# A nanobody against a YCII-related protein

The target is a YCII-related domain-containing protein from Alphaproteobacteria. Its binding site is mostly helical, with neighbouring loop and strand residues at the edges.

Target sequence: MKYGLFIYEDESLYGLDEAGPKIQEIVGKHMAFSQELGEACTGGAGLMSTATATTVRKSGGKKTVHDGPFAEAREQLGGFYLIEAADIDEAIEIAKKVPILQDGAIEIRPLVGE

Starting nanobody sequence: QVQLVESGGGMVQPGGSLRLSCAASGFTVSDHLMSWVRRAPGKGPEWVSTITNKEGTTDYADSVKGRFTISRDNAKNTLYLQMNSLKPEDTALYYCAKLSISESGMTVYWGQGTQVTVSS

A model of the two together, with the target as the first chain:
């Protein structure tokens, strides 16, 4: 079965410097995690900060474009993995290994059509 | 084709030194974030060090700070890890890793690893 692992963190931990030590640490830890994940990983990406986000919204039959993320939350989507796992129990065990430097969450969602 | 070939591992006494090399082909080392990752016996992968593209800013895991130095030689397209004051707990298979962004998302490329054994 295929699952999405969606990683939420308070990006203020990383500061404004894209080459900062916290960013280097988390990227290095995800590189290491990807080795353990191996062939179970079928996709994924890290996302740049919400400062680079653009939102297209459909409301009342109209589409508008706004700078910034859709959600105004403390913890924001920072990256994701697509994985192959036997069941939700295996997906949970994989998600527990996803690097998070401080507070955050991993949302696990089965993929449609799987 | 991306290839990464680690070398320079071996057996060394505690307190000794080794320099690992990672010969890269199919891409330019200075254009990418590069890392060293190690696997100790019976343990999962542990991040060791990173060097960023362009500026070459470096960072290290707490367990190796002050003892290990990551560097690169852009003319030779080679990544290095200088390991000093080696301890038995540094015994591991050491991998060079390249972060790549493609249409499929983020991918990490690995070499086959080079073994480092620190024992008396």
């Amino acid at each position: 079965m295929k699952y999405g692992l969606f990683i939420y963190e308070d990006e203020s931990l990383y500061g404004l410097d894209e080459a900062g030590p916290k960013i280097q640490e988390i990227v290095g830890k995800h590189m290491a995690f990807s080795q353990e994940l191996g062939e179970a990983c079928t996709g994924g990406a890290g996302l740049m900060s919400t400062a680079t986000a653009t939102t297209v919204r459909k409301s009342g039959g109209k589409k508008t474009v706004h700078d910034g993320p859709f959600a105004e939350a403390r913890e924001q989507l920072g990256g994701f993995y697509l994985i192959e796992a036997a069941d939700i129990d295996e997906a949970i065990e994989i998600a527990k290994k996803v690097p998070i430097l401080q507070d955050g969450a991993i949302e696990i969602r089965p993929l449609v059509g799987e | 084709q991306v290839q990464l070939v680690e070398s320079g591992g071996g057996m060394v006494q505690p307190g000794g030194s080794l320099r690992l090399s990672c010969a890269a082909s199919g891409f330019t080392v200075s254009d990418h974030l590069m890392s060293w990752v190690r696997r100790a016996p019976g343990k999962g992968p542990e991040w060791v060090s990173t060097i960023t593209n362009k500026e070459g800013t470096t960072d290290y895991a707490d367990s190796v700070k002050g003892r290990f130095t990551i560097s690169r030689d852009n003319a030779k397209n080679t990544l290095y890890l200088q390991m000093n004051s080696l301890k038995p707990e540094d015994t591991a298979l050491y991998y060079c890793a390249k972060l790549s962004i493609s249409e499929s998302g983020m991918t990490v490329y690995w070499g086959q690893g080079t073994q480092v054994t620190v024992s008396s």

Every structure and binding outcome here comes from computation rather than experiment. Residues are numbered sequentially along each chain, without an antibody numbering scheme.

In the starting model, the target's Met31 is surrounded by the binder's Leu33 and Ser35 from CDR1, Leu99 and Val108 from CDR3, and framework Trp110. The binder's CDR2 meets target Gln24, while its framework residues Val37, Arg39, Pro45 and Trp47 lie along the helix between target Glu25 and Glu36. Each round makes one substitution in the binder and compares it with the best design so far.

## Along the target helix

Is predicted binding enhanced by changing Ala97 to Met? No, it is greatly diminished, and the starting design stays.

Ala97 sits at the base of CDR3 and only grazes target Met31. With methionine there, the binder cannot be placed on the target with confidence, so there are no new contacts to read. A longer nonpolar chain can fill a gap, but this position probably has too little room for one.

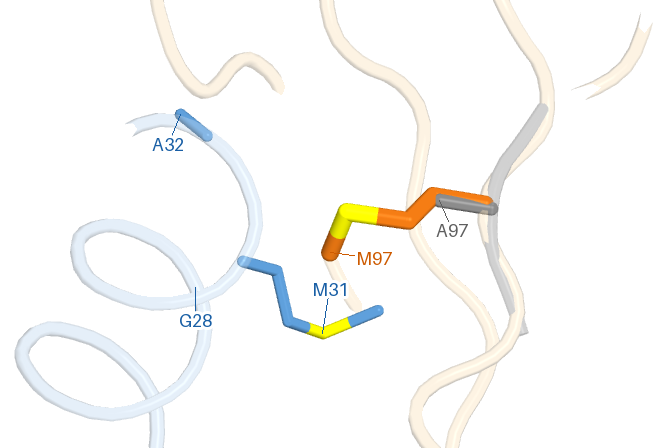
Ala97 to Met, laid onto the earlier design's pose, with the old side chain gray, the new one orange, and target Gly28, Met31 and Ala32 blue. Here and below, any dashes link polar atoms that lie close in one sampled model; some don't hold up in repeat predictions, and the text doesn't count them.

Were the binder to carry Thr52 to Tyr, how would it fare? It is predicted to do far worse, so threonine remains.

In CDR2, Thr52 rests against target Gln24. The tyrosine variant yields no reliable model of the complex. Both side chains have a hydroxyl, but tyrosine holds it at the end of a large ring, which plausibly crowds the place where this loop meets the helix.

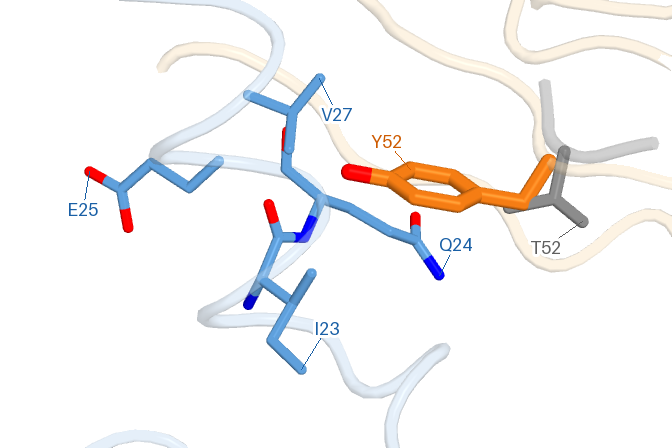
Thr52 to Tyr, with target Ile23, Gln24, Glu25 and Val27.

A colleague thinks that Leu33 to Tyr makes the binder hold the target more poorly. Is that so? No, predicted binding is comparable, and the substitution is not adopted in this round.

Leu33 in CDR1 touches both Val27 and Met31 of the target. Tyrosine keeps the Val27 contact and gives up Met31, while binder Val108 gains a contact with target Ser34. The loss and the gain may roughly cancel.

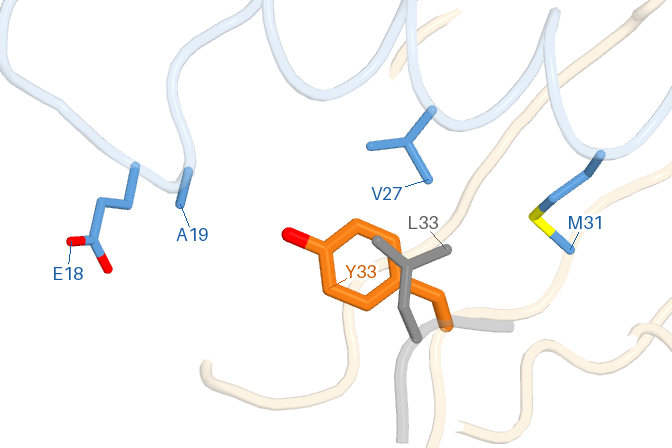
Leu33 to Tyr, with target Glu18, Ala19, Val27 and Met31.

Could Thr57 to Ile cost the binder some of its grip? No, the modelled grip stays about as before, and threonine is kept.

Thr57 in CDR2 lies against target Gln24, whereas isoleucine only brushes target Gln24 and Ala19. Both side chains branch close to the backbone, but isoleucine lacks the hydroxyl. Apparently neither that hydroxyl nor the closer contact contributes much.

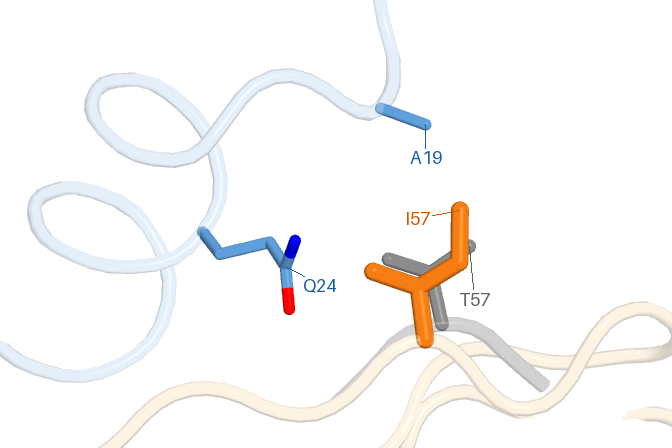
Thr57 to Ile, with target Ala19 and Gln24.

## The CDR3 loop

Does Lys98 to Asn enhance binding to the target? No, computed binding falls sharply, and lysine stays.

Lys98 makes only glancing contact with target Met31, yet the asparagine variant has no dependable placement on the target. So slight a contact does not explain the loss. The long, charged lysine may help support the shape of CDR3 in a way that a short, neutral amide cannot.

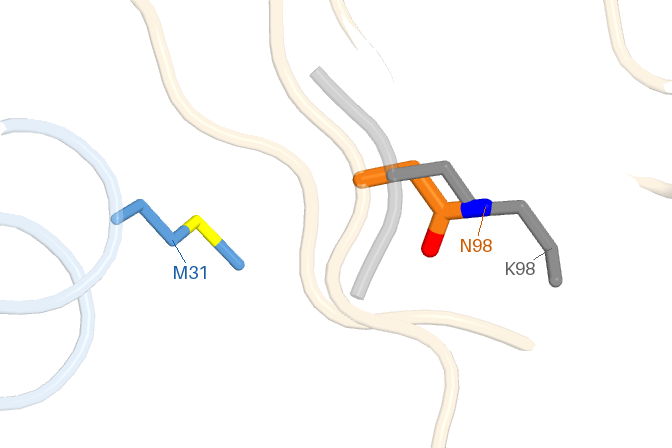
Lys98 to Asn, with target Met31.

How would a binder carrying Leu99 to Tyr fare against the best design so far? Far worse, by the prediction, so it is set aside.

Leu99 belongs to the cluster around target Met31, where its branched hydrocarbon suits a flexible, nonpolar partner. With tyrosine, no convincing bound arrangement emerges. A reasonable inference is that the longer, rigid ring and its polar tip fit this cluster poorly.

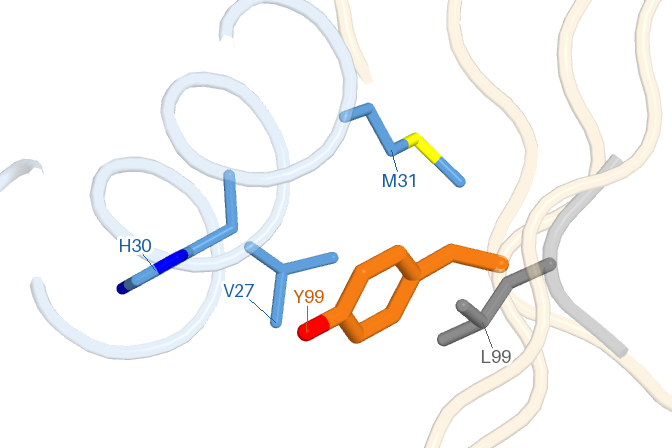
Leu99 to Tyr, with target Val27, His30 and Met31.

Is it true, as a colleague suspects, that Ser104 to His weakens binding? No, the two designs are predicted to be comparable, and serine is retained.

Neither serine nor histidine makes lasting contact with the target from this point in CDR3. The added ring probably stays in solvent, where it has little to gain or disturb.

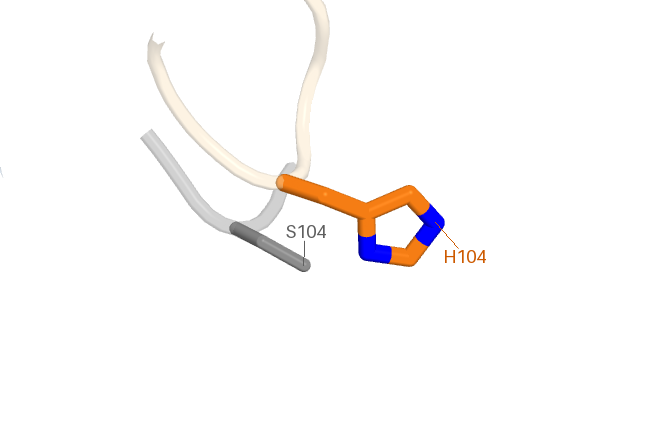
Ser104 to His, with no target residue close enough to be drawn.

## CDR2 and CDR3 on either side of the site

Could Thr52 to Ser loosen the binder's grip? No, the predicted grip tightens, and this variant becomes the best design so far.

Threonine sits against target Gln24, while serine, which keeps the hydroxyl and drops a methyl group, only skims it. Added contact therefore does not account for the gain. Taken with the poor result for tyrosine, this suggests that space is limited and a smaller residue lets CDR2 settle more comfortably.

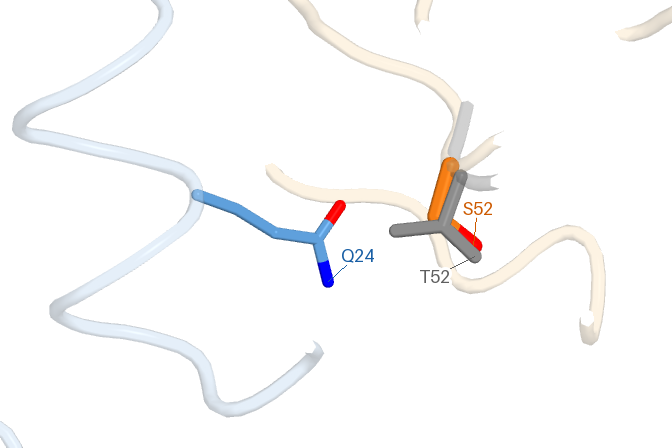
Thr52 to Ser, with target Gln24.

Is binding enhanced by Ser102 to Asp? No, it is essentially unaltered in the model, and the substitution is left out.

This CDR3 position has no persistent target contact with either side chain. Aspartate brings a negative charge, but seemingly too far from the target to attract or repel it appreciably.

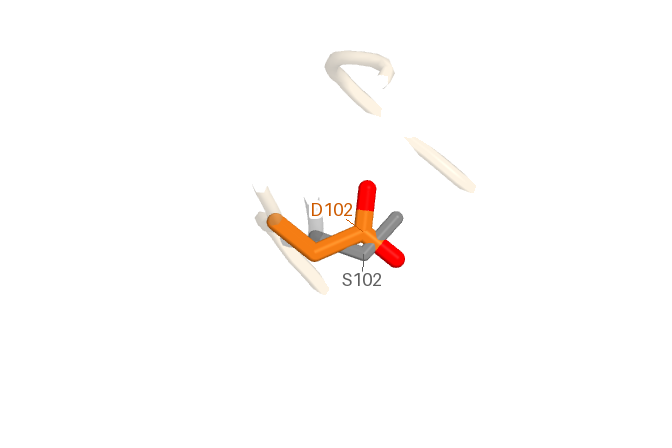
Ser102 to Asp, with no target residue near enough to show.

Were the binder to carry Ala97 to Met now that Ser52 is in place, how would it fare? Again it is expected to do far worse, and alanine stays.

As before, alanine lightly touches target Met31, and the methionine variant cannot be positioned reliably. Trimming a side chain in CDR2 presumably does nothing to make room at the base of CDR3.

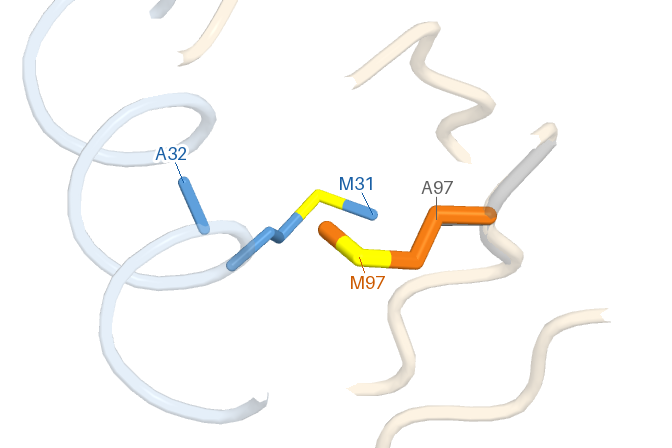
Ala97 to Met, laid onto the earlier design's pose, with target Met31 and Ala32.

A colleague expects the Asn53 to Pro variant to bind more poorly. Does the prediction agree? No, it is predicted to bind more strongly, and Pro53 is carried forward with Ser52.

Neither asparagine nor proline holds a steady contact with the target, so the contacts leave this gain unexplained. Proline's ring restricts the backbone, and it may favor a CDR2 shape that presents the neighbouring residues well to the helix.

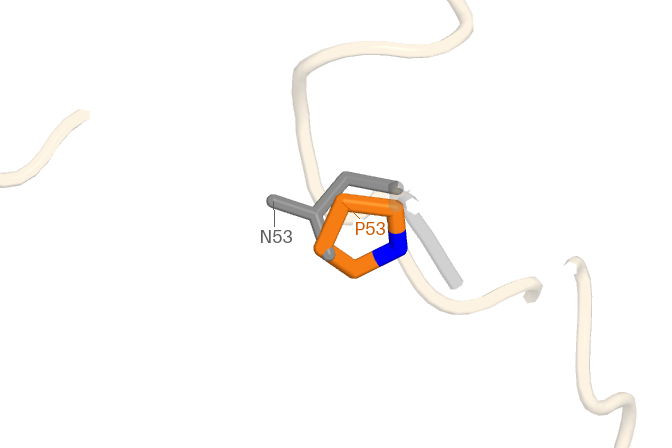
Asn53 to Pro, with no target residue within drawing distance.

## The rim of the site

With Ser52 and Pro53 present, could Leu33 to Tyr cost the binder some grip? No, the modelled grip tightens, and Tyr33 joins the best design so far.

Tyrosine again keeps target Val27 and gives up Met31, but now it also forms a hydrogen bond to the backbone of target Glu18, which leucine's side chain cannot do. Elsewhere, binder Thr50 gains a hydrogen bond to the backbone of target Gln24, and binder Ser52 settles against that glutamine. Binder Asp59 loses a contact with target Pro21.

The same substitution made little difference in the starting design. The altered CDR2 may allow a fit in which these hydrogen bonds can form, although the rounds do not show whether that takes Ser52, Pro53 or both.

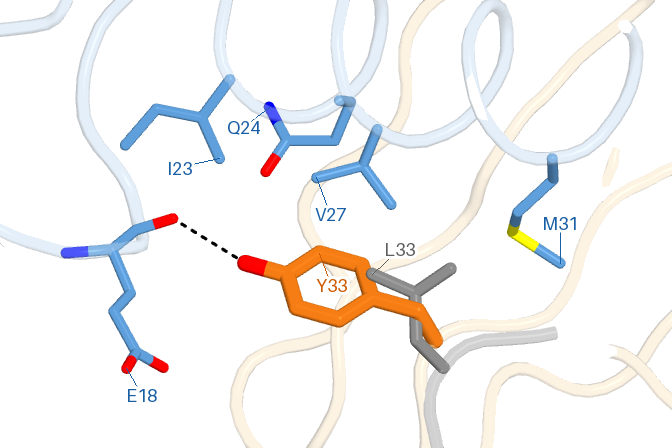
Leu33 to Tyr, with target Glu18, Ile23, Gln24, Val27 and Met31.

Does Thr57 to Ser enhance binding? No, computed binding is essentially unchanged, so threonine stays.

Removing the methyl group reduces this CDR2 residue's contact with target Gln24 to a light touch. The identical trim helped at position 52, which suggests that position 57 has no similar crowding to relieve.

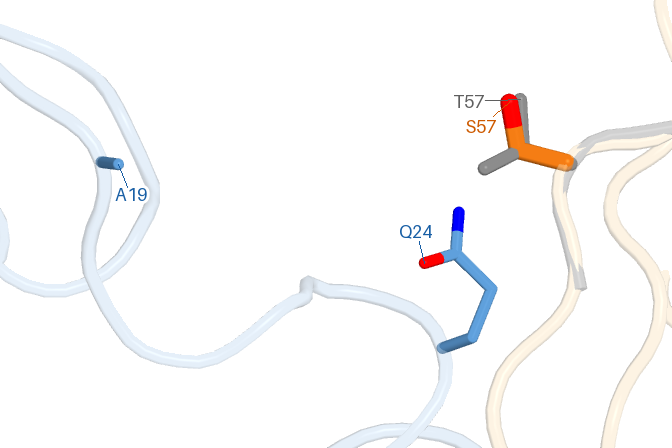
Thr57 to Ser, with target Ala19 and Gln24.

If the binder carried Asp59 to Tyr, how would it compare with the best design so far? It is predicted to be far worse, and aspartate is kept.

Asp59 in CDR2 lies against target Gln24 and close to target Glu25, another negative charge. Removing that repulsion might seem helpful, but the tyrosine variant gives no trustworthy complex. The ring may be too bulky, or aspartate may help organize the loop. Size and charge change together here, so their effects cannot be separated.

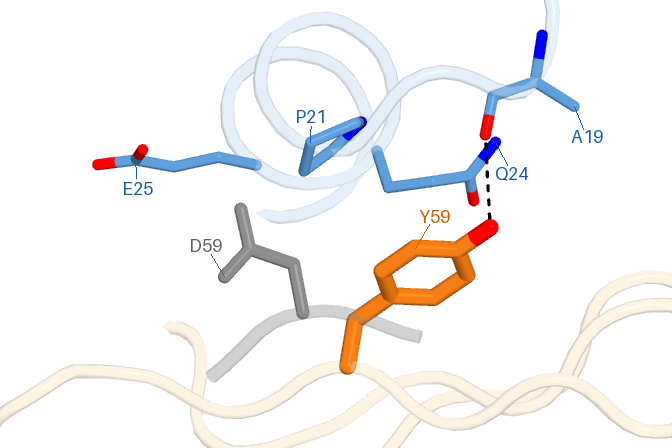
Asp59 to Tyr, with target Ala19, Pro21, Gln24 and Glu25.

Is a colleague justified in thinking that Thr57 to His weakens binding? No, predicted binding is comparable, and the design is left as it is.

Histidine trades threonine's contact with target Gln24 for one with Ala19 in the target's adjoining loop. Isoleucine, serine and histidine all fare about as well as threonine, so this position probably has room to spare and contributes little.

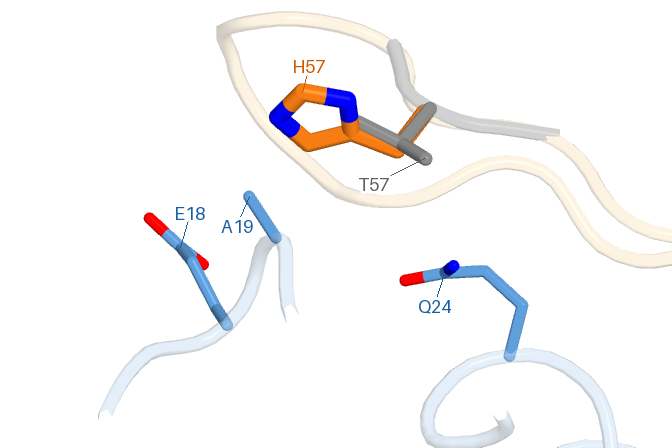
Thr57 to His, with target Glu18, Ala19 and Gln24.

Might Gly105 to Asn cost the binder some of its hold? No, the computed hold stays much the same, and glycine remains.

Both residues make only marginal contact from CDR3 with Gly44 in a target strand. The loop appears able to do without glycine's flexibility, but the added amide finds no new partner on the target.

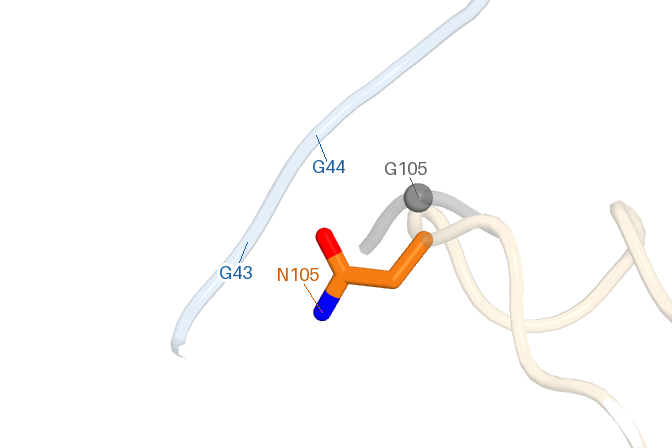
Gly105 to Asn, with target Gly43 and Gly44.

## The whole interface

The best design overall combines Leu33 to Tyr, Thr52 to Ser and Asn53 to Pro. It is predicted to bind far better than the starting design, with moderate confidence in the modelled interface.

Final nanobody sequence: QVQLVESGGGMVQPGGSLRLSCAASGFTVSDHYMSWVRRAPGKGPEWVSTISPKEGTTDYADSVKGRFTISRDNAKNTLYLQMNSLKPEDTALYYCAKLSISESGMTVYWGQGTQVTVSS

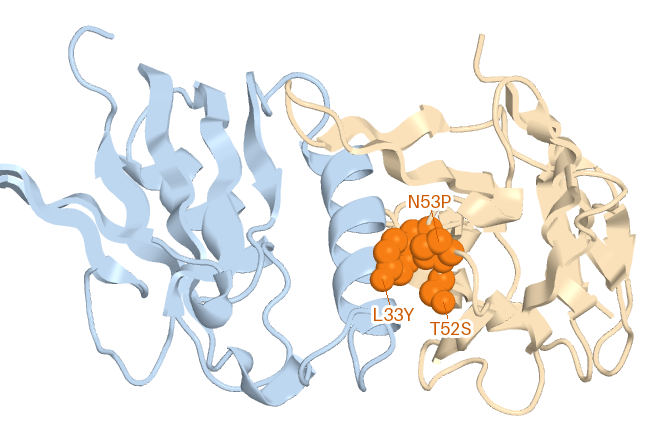
The final complex, with the target pale blue, the binder pale orange and the side chains that differ from the start as orange spheres.

The predictions favor a binder that surrounds target Met31 with a close, mostly nonpolar cluster of Ser35, Leu99, Val108 and Trp110. Along the helix, binder Trp47 covers target Glu25, Gly28 and Lys29, binder Val37 and Pro45 meet target Ala32, and binder Arg39 forms a hydrogen bond to target Gln35. Of these binder residues only Leu99 is varied, so the case for the others rests on their modelled contacts.

Near target Gln24, the predictions favor a small serine at binder position 52 with proline beside it, and Thr50 bonding to the target backbone. In that setting, tyrosine is preferred at position 33, where it reaches both target Val27 and the backbone of Glu18. Binder positions 57, 102, 104 and 105 accept the substitutions tried without clear benefit. The changes to avoid, on these predictions, are tyrosine at binder positions 52, 59 or 99, methionine in place of the small Ala97, and asparagine in place of Lys98.